# Designing a Minibinder Against a Variovorax Surface-Adhesin E Family Protein

The target is a surface-adhesin E family protein from Variovorax; the sequence used may be one domain of it.

Target sequence: MEGVEVKRWLVWILWSGMALHARAGTDWFTVVGDPKDPNANTVQIDPEAAVMQGARKNMYMRVSRSTRRLNWESLAYRSYEARVAFDCREKKAEYMIATFYPDPLWRGLPAITTDYADQPKPMELRDFDPNPTERIIRAACRGVGGDVRP

Starting minibinder, the first baseline: MTKKEKVEEEKRKLKEELSRRHPDADFSVKIIVAGERAYYAFKDKNNPKTAFAAILNIKTGEVELDKVPADRGL

The two are predicted to dock like this:
């Protein structure tokens, strides 16, 4: 009954400053791309930490883009980490909160964290070719409904 | 001097400098400061499908400038 043992990554977060990178073990599942290639378009999700909230499955997701792009606030980024709400019935996804990095592969000091919870933003992944949105949703929605018995 | 006053003065100086370098640019920018860097973007008046994204190193005054798609979103 060690209240902190389940969340060992919290200790690493406080210590490293690059908190998500300092997690014990590998929590990231790569849907597309290559998390070691700063020139790749890469999407990873963390299914181990997924949480059901009503009809939606909330999950960490992170994206590294091969080129610089603008977010909705006109901030230029190369990568971001986000909490995403997946609607597995409607096959849609929305960003709840995102942390933006000017560097690829979630490296360096983040520029800003933006909370979208009051007006969630659609996951569109423009200019991915092919666009991985359906693939990401399928991966995130594996085992939907809490009961894994088909 | 306050950190906010210093940040606002640097934003003003940068906007003035970029206006000289790009007199055609339409600066409708929000400038975001994090650590030693300031982040902003502005429209490319010559191509409505592109914008310029800039990262200023506040201590050195050096600017990294990229042409990017004007589309906003993730």
């Amino acid at each position: 009954m060690e209240g902190v043992e389940v969340k060992r990554w919290l200790v690493w977060i406080l210590w490293s400053g690059m908190a998500l990178h300092a997690r014990a073990g590998t929590d990231w599942f790569t849907v597309v791309g290559d998390p070691k290639d700063p020139n790749a378009n890469t999407v990873q999700i963390d299914p181990e930490a997924a949480v059901m909230q009503g009809a939606r499955k909330n999950m960490y997701m992170r994206v590294s883009r091969s080129t610089r792009r603008l977010n909705w606030e006109s901030l230029a980024y190369r990568s971001y980490e986000a909490r995403v709400a997946f609607d597995c019935r409607e096959k849609k996804a929305e960003y709840m909160i995102a942390t933006f990095y000017p560097d690829p592969l979630w490296r360096g000091l983040p520029a800003i964290t933006t909370d979208y919870a009051d007006q969630p933003k659609p996951m569109e992944l423009r200019d991915f070719d092919p666009n991985p949105t359906e693939r990401i949703i399928r991966a995130a929605c594996r085992g939907v409904g809490g009961d894994v018995r088909p | 001097m306050t950190k906010k006053e210093k940040v606002e003065e640097e934003k003003r100086k940068l906007k003035e400098e970029l206006s000289r370098r790009h007199p055609d640019a339409d600066f409708s920018v929000k400038i975001i400061v994090a650590g030693e860097r300031a982040y902003y973007a502005f429209k490319d008046k010559n191509n409505p499908k592109t914008a310029f994204a800039a990262i200023l190193n506040i201590k050195t005054g050096e600017v990294e400038l990229d042409k990017v798609p004007a589309d906003r979103g993730l």

The structures and outcomes below are all computed from a structural model, not measured, so every effect described is a plausible prediction that still awaits a test.

## D66E, G73D and L74E

This mutant carries three replacements near the binder's C-terminal end. In the baseline, D66 on strand 4 forms a salt bridge with target R68. In the loop that follows, G73 makes backbone hydrogen bonds to target L70 and Y77. Its neighbor L74 sits among target N71, W72, Y77, Y80, Y95 and F100, with its backbone bonded to E124 and L125.

The mutant ranks far worse, and the baseline stays as it is. The model settles on no reliable placement for the three new residues, so their contacts cannot be read. A likely contributor is the negative charge that L74E brings to a largely aromatic pocket, but the three replacements are not separated.

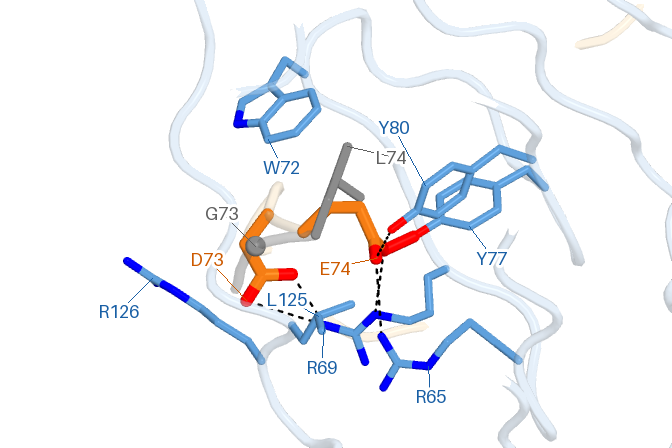
L74E and G73D, with old side chains in gray, new ones in orange and target residues R65, R69, W72, Y77, Y80, L125 and R126 in blue. The close-ups each come from a single predicted structure, whose polar contacts are dashed; the text goes by what most predictions agree on, which may be fewer bonds.

## A51I

A51 lies on strand 3 of the binder and makes only slight contact with target L70. The single replacement here exchanges this small side chain for a larger, branched one that is also hydrophobic.

Computed binding goes down, and the baseline is kept. I51 does gain fuller contact with L70, so the added hydrophobic touch evidently does not pay for itself. The extra bulk may be poorly accommodated, though the contacts do not show where.

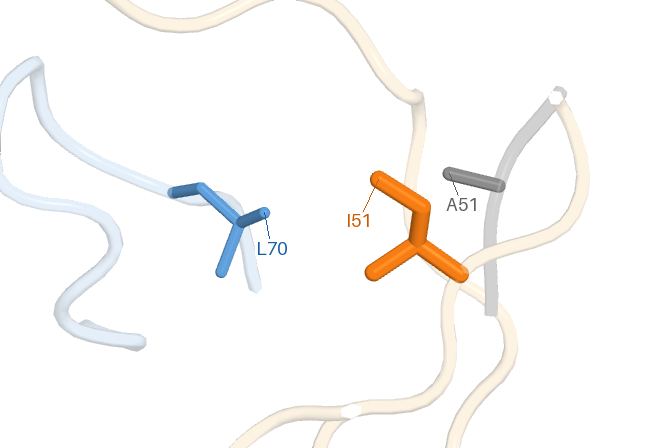
A51I beside target residue L70.

## R37L, A54G and D66Y

Three strand positions change together. R37, on strand 2, forms a salt bridge with target D103. A54, on strand 3, has no lasting contact with the target. D66, on strand 4, pairs its negative charge with target R68 and also lies against it.

This mutant is a better predicted binder than the baseline, and all three replacements are carried forward. L37 and G54 make no lasting contact with the target, while Y66 still lies against R68 without the salt bridge. An aromatic ring can rest well against an arginine side chain, which may help at position 66. The lost R37 salt bridge is evidently affordable in this combination, but the gain cannot be assigned to any one replacement.

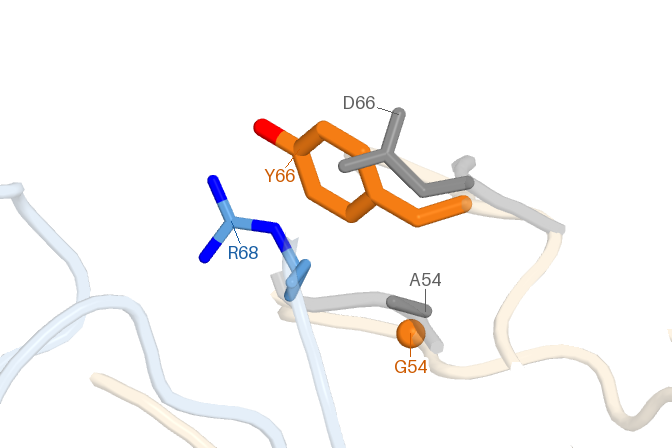
D66Y and A54G, with target residue R68.

## E9R

E9 sits on helix 1 of the binder, where it has no lasting contact with the target. The replacement reverses its charge from negative to positive.

It is predicted to be harmless: the mutant ranks about level with the baseline, which remains unchanged. R9 does not reach the target either. Elsewhere, V29 gains contact with target S74, with no visible benefit to the ranking. A position this far from the interface would be expected to tolerate even a reversed charge.

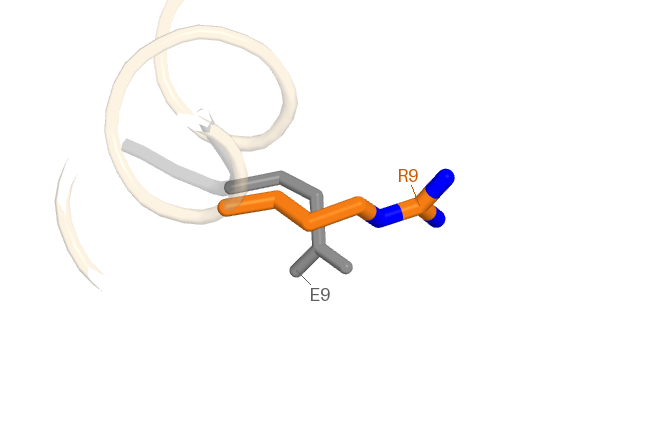
E9R, with the old binder laid onto the new pose and no target residue close enough to be drawn.

## D71N

D71 is in the binder's C-terminal loop. It forms salt bridges with target R69 and R126, but it also lies close to target D127, which has the same negative charge. The replacement keeps a similar size and removes the charge.

The ranking hardly moves, and the baseline stays. N71 hydrogen-bonds to R69 and D127 and lies against R126. One reading is that losing the attraction to two arginines is roughly balanced by losing the repulsion from D127.

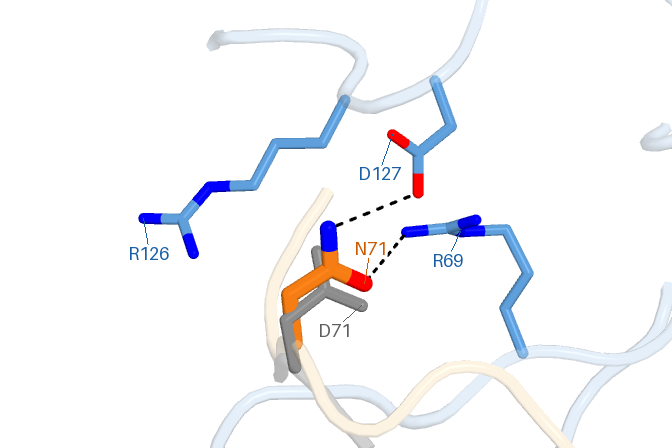
D71N among target residues R69, R126 and D127.

## A34V and L74R

A34, on strand 1, touches target A111. L74, in the C-terminal loop, fills the pocket lined by target N71, W72, Y77, Y80, Y95 and F100, and its backbone bonds to Y95, E124 and L125. The mutant enlarges the first side chain and gives the second a long, positively charged one.

The pair is predicted to be strongly harmful, so neither replacement is kept. V34 finds contact with target P110 and I112, but R74 has only loose contacts around the pocket, and the G73 backbone bond to Y77 disappears. The likelier cause is the charged side chain where a hydrophobic one had been, although A34V is not tested alone.

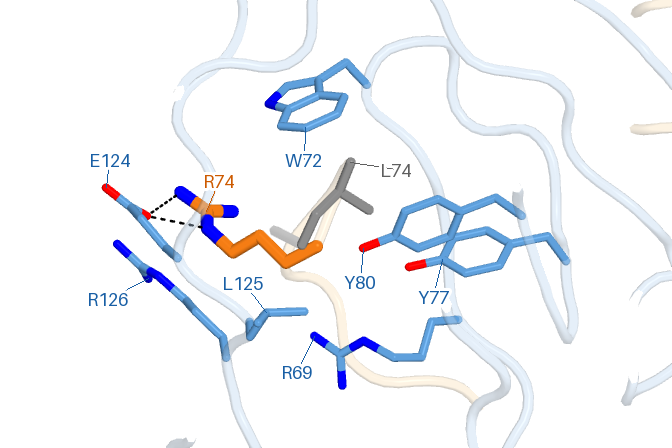
L74R near target residues R69, W72, Y77, Y80, E124, L125 and R126.

## I32N, A51I and Y66F

I32, on strand 1, lies against target E73 and L75. A51, on strand 3, just reaches L70. Y66, on strand 4, rests on R68. The mutant puts a polar side chain at 32, repeats the larger one at 51 and removes only the hydroxyl group at 66.

Together they are expected to reduce affinity greatly, and the baseline stands. N32 hydrogen-bonds to the backbone of E73 but loses L75. I51 reaches L70 more fully, and F66 touches R68 and A76. E64 gains a salt bridge with R68, yet V68 loses its contact with R68, and G73 loses its backbone bonds to L70 and Y77. A51I is already predicted to be harmful alone, though less severely. Giving up hydrophobic contact at 32 probably adds to the damage, but the shares remain unresolved.

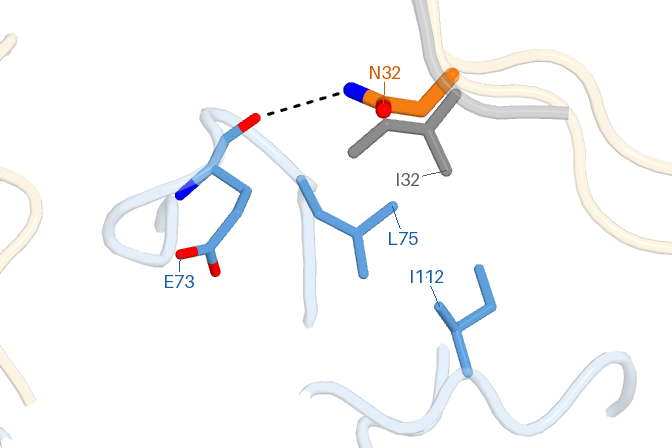
I32N with target residues E73, L75 and I112.

## V68P and L74Y

V68, on strand 4, rests against target R68 and L70. L74 occupies the aromatic pocket described above. The mutant places a proline in the strand and a larger, aromatic side chain with a hydroxyl group in the pocket.

Computed binding falls sharply, and the baseline is retained. Neither new residue has a dependable modelled position. Proline lacks the backbone hydrogen that strands commonly use for pairing, so it may disturb strand 4, but this mutant cannot distinguish that effect from the change at 74.

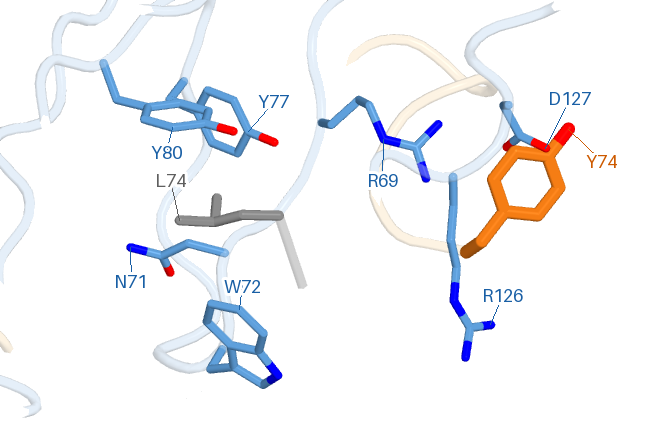
L74Y, with the variant laid onto the earlier design's pose, near target residues R69, N71, W72, Y77, Y80, R126 and D127.

## V29H and P69D

V29, on strand 1 of the binder, has a faint contact with target S74. P69, at strand 4, lies against target R69. Here a hydrophobic side chain gives way to histidine, and a proline gives way to a negatively charged aspartate.

The result is a much poorer predicted binder, and both replacements are dropped. The model offers no trustworthy placement for H29 or D69. Since an acid could in principle suit the nearby arginines, charge alone offers no ready explanation, and the contacts supply none.

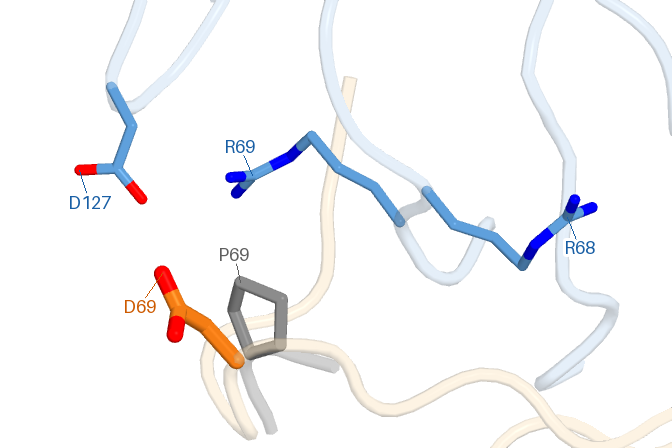
P69D, with the variant laid onto the earlier design's pose, near target residues R68, R69 and D127.

## E9R, K13R and I55D

E9 and K13 are on helix 1, away from the target. I55, on strand 3, makes light contact with target R68 and P102. The mutant reverses the charge at 9, keeps it positive at 13 and exchanges a hydrophobic side chain for an acidic one at 55.

It ranks far worse, leaving the baseline in place. The helix residues still touch nothing on the target, and D55 has no lasting contact. This happens despite gains elsewhere: K30 bonds to the backbone of E73, E64 pairs with R68, and Y66 touches A76. With E9R harmless alone and K13R conservative, the loss of a hydrophobic side chain at 55 is the likelier cause, though not an isolated one.

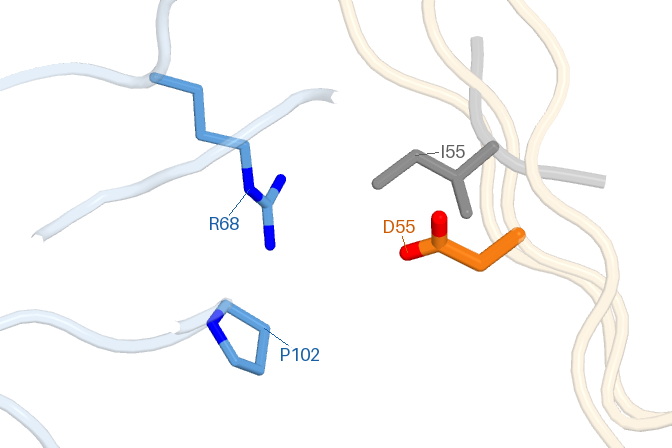
I55D near target residues R68 and P102.

## A53M, G73A and L74I

A53, on strand 3, lightly touches target L70 and A76. G73 provides the backbone bonds to L70 and Y77, and L74 fills the aromatic pocket. All three replacements are uncharged: a longer side chain at 53, one added methyl group at 73 and a differently branched hydrophobic side chain at 74.

Even so, the mutant is predicted to be severely harmful, and the baseline holds. None of the three has a reliable modelled placement. Hydrophobic character at 74 is evidently not enough to rescue this combination; shape may matter too, but the three effects cannot be separated.

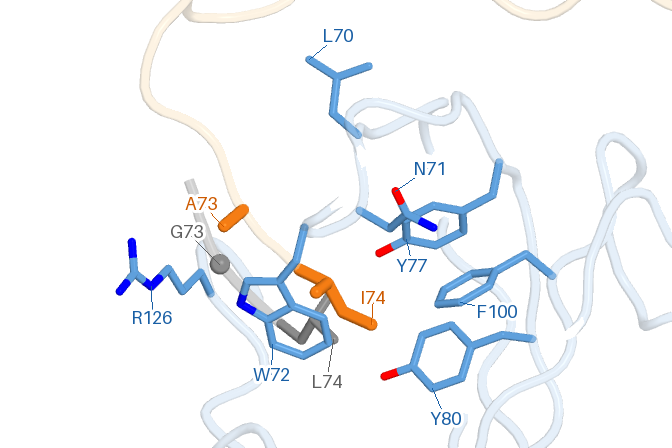
L74I and G73A near target residues L70, N71, W72, Y77, Y80, F100 and R126.

## L74Y

This mutant tests tyrosine at 74 by itself. The leucine it replaces contacts target N71, W72, Y77, Y80, Y95 and F100, and its backbone bonds to Y95, E124 and L125.

Alone, the replacement still lowers computed binding greatly, and leucine stays. Y74 keeps many of the pocket contacts and adds a hydrogen bond to target Y116. It loses Y77, however, along with the backbone bonds to Y95 and L125, and neighboring G73 loses its bonds to L70 and Y77. The larger side chain probably fits only by disturbing the loop.

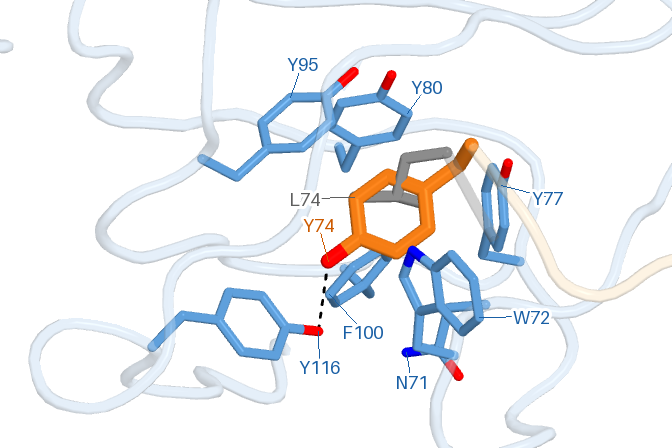
L74Y among target residues N71, W72, Y77, Y80, Y95, F100 and Y116.

## H22Y, Y39F and G54A

H22, in a loop, and G54, on strand 3, have no lasting contact with the target. Y39, on strand 2, lies against target L75 and A111. The mutant places tyrosine at 22, removes the hydroxyl group at 39 and restores the original alanine at 54.

The combination ranks about the same as the baseline, which is not changed. Y22 and A54 remain out of contact, while F39 keeps L75 and A111 and adds P102. The aromatic ring, kept in both versions, probably matters more at 39 than the hydroxyl group.

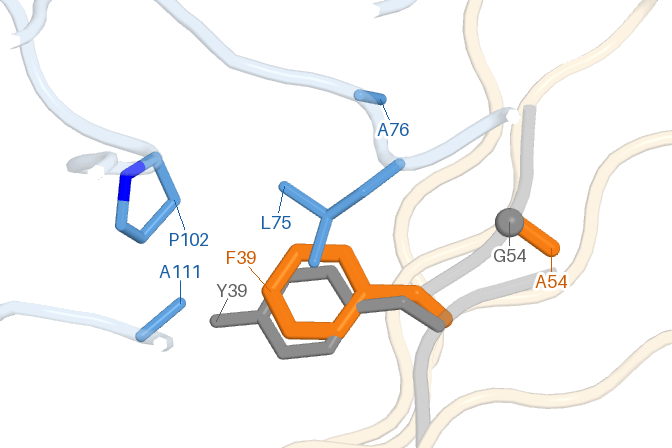
Y39F and G54A near target residues L75, A76, P102 and A111.

## R72K

R72 is in the binder's C-terminal loop, where it lies against target L70 and W72. Lysine keeps the positive charge on a differently shaped side chain.

Affinity is expected to stay nearly level, so the baseline keeps its arginine. K72 retains L70, gives up W72 and gains a hydrogen bond to S74. A long, positively charged side chain seems to be sufficient here.

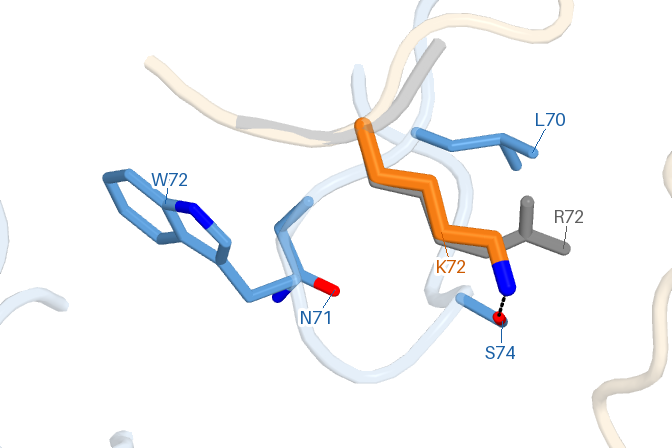
R72K near target residues L70, N71, W72 and S74.

## E64D

E64 is on strand 4 and has no lasting contact with the target in the current baseline. Aspartate keeps the negative charge on a side chain one carbon shorter.

The replacement is predicted to be helpful, and D64 joins the baseline. D64 itself still makes no lasting contact. Around it, K30 gains a hydrogen bond to the backbone of E73, Y39 touches A76, and Y66 hydrogen-bonds to R68. The benefit may therefore be indirect, but the contacts do not show how it arises.

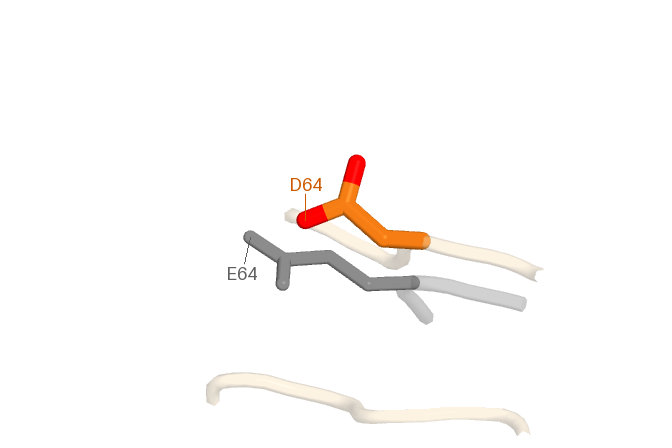
E64D, with no target residue close enough to be drawn.

## K30Y and Y39K

K30, on strand 1, hydrogen-bonds to the backbone of target E73. Y39, on strand 2, lies against target L75, A76 and I112. The mutant effectively swaps the two kinds of side chain, with the aromatic one now at 30 and the charged one at 39.

It is a far poorer predicted binder, and both original residues stay. Y30 has no lasting contact, and K39 keeps only L75. A41 gains L70, but I32 loses E73 and L75, and A34 loses I112. A charged side chain probably suits the hydrophobic patch at 39 badly, though the loss at 30 may contribute.

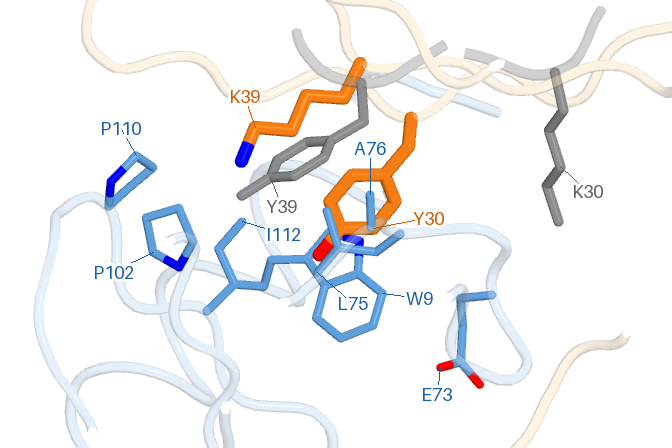
Y39K and K30Y near target residues W9, E73, L75, A76, P102, P110 and I112.

## K43F and Y66T

K43, on strand 2, only grazes target L70 and S74. Y66, on strand 4, lies against R68 and hydrogen-bonds to it. The mutant introduces an aromatic side chain at 43 and a much smaller one, still with a hydroxyl group, at 66.

This pair is expected to enhance affinity, and both replacements enter the baseline. F43 now rests firmly against L70 and S74, while T66 keeps both its contact and its hydrogen bond with R68. D64 gains a salt bridge with R68, and A53 gains a backbone hydrogen bond to it. I32 loses E73. Added hydrophobic contact at 43 is a plausible source of the gain, but the pair is not separated.

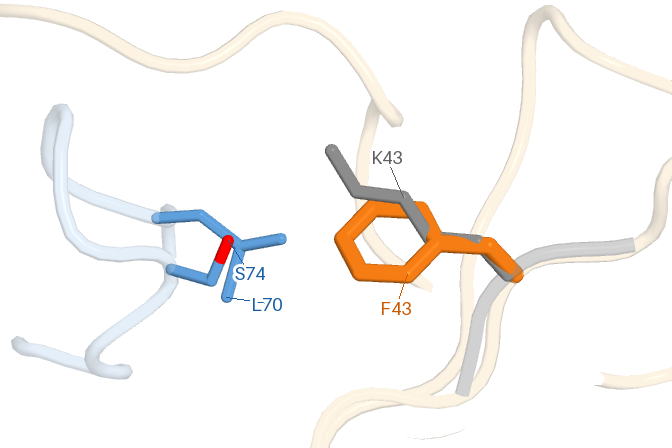
K43F beside target residues L70 and S74.

## The final design

The last baseline is the best design overall and ranks far better than the start. It differs by R37L, K43F, A54G, E64D and D66T.

Final sequence: MTKKEKVEEEKRKLKEELSRRHPDADFSVKIIVAGELAYYAFFDKNNPKTAFAGILNIKTGEVDLTKVPADRGL

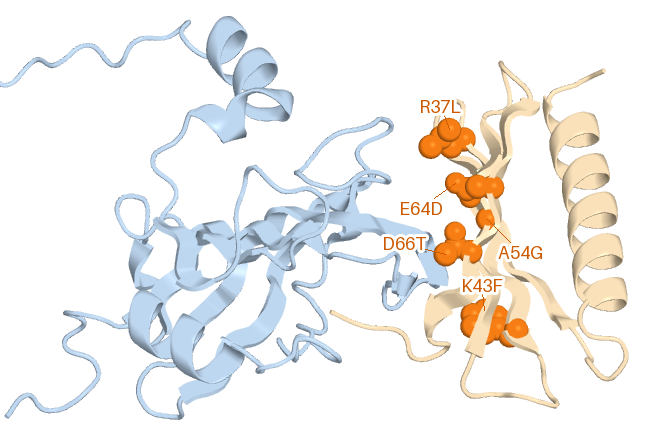
The whole final complex, with the target in pale blue, the binder in pale orange and the side chains that differ from the start as orange spheres.

## What this target wants from a binder

The predictions favor leucine at 74 above all. It fills the pocket formed by W72, Y77, Y80, Y95 and F100, and every alternative tried ranks far worse. Only tyrosine is tested alone; glutamate, arginine and isoleucine come with other replacements. Glycine at 73 is worth keeping for its backbone bonds, although its changes always accompany changes at 74.

Along the strands, the predictions favor hydrophobic side chains at 32 and 55, an aromatic one at 39 and probably phenylalanine at 43, facing L70, L75 and their neighbors. Polar or charged replacements at 32, 39 and 55 appear only in poor combinations. Bulk is not always welcome: alanine is preferred to isoleucine at 51.

Target R68 favors a nearby acid at 64, with aspartate ahead of glutamate. At 66, tyrosine and threonine both appear in improved combinations, so no single side chain is clearly required. In the loop, 71 accepts aspartate or asparagine, and 72 accepts arginine or lysine.

Position 9 tolerates a reversed charge and offers little to gain. The clearest thing to avoid is disturbing the loop at 73 and 74; changes at 68 and 69 also call for caution, though their own effects remain unresolved.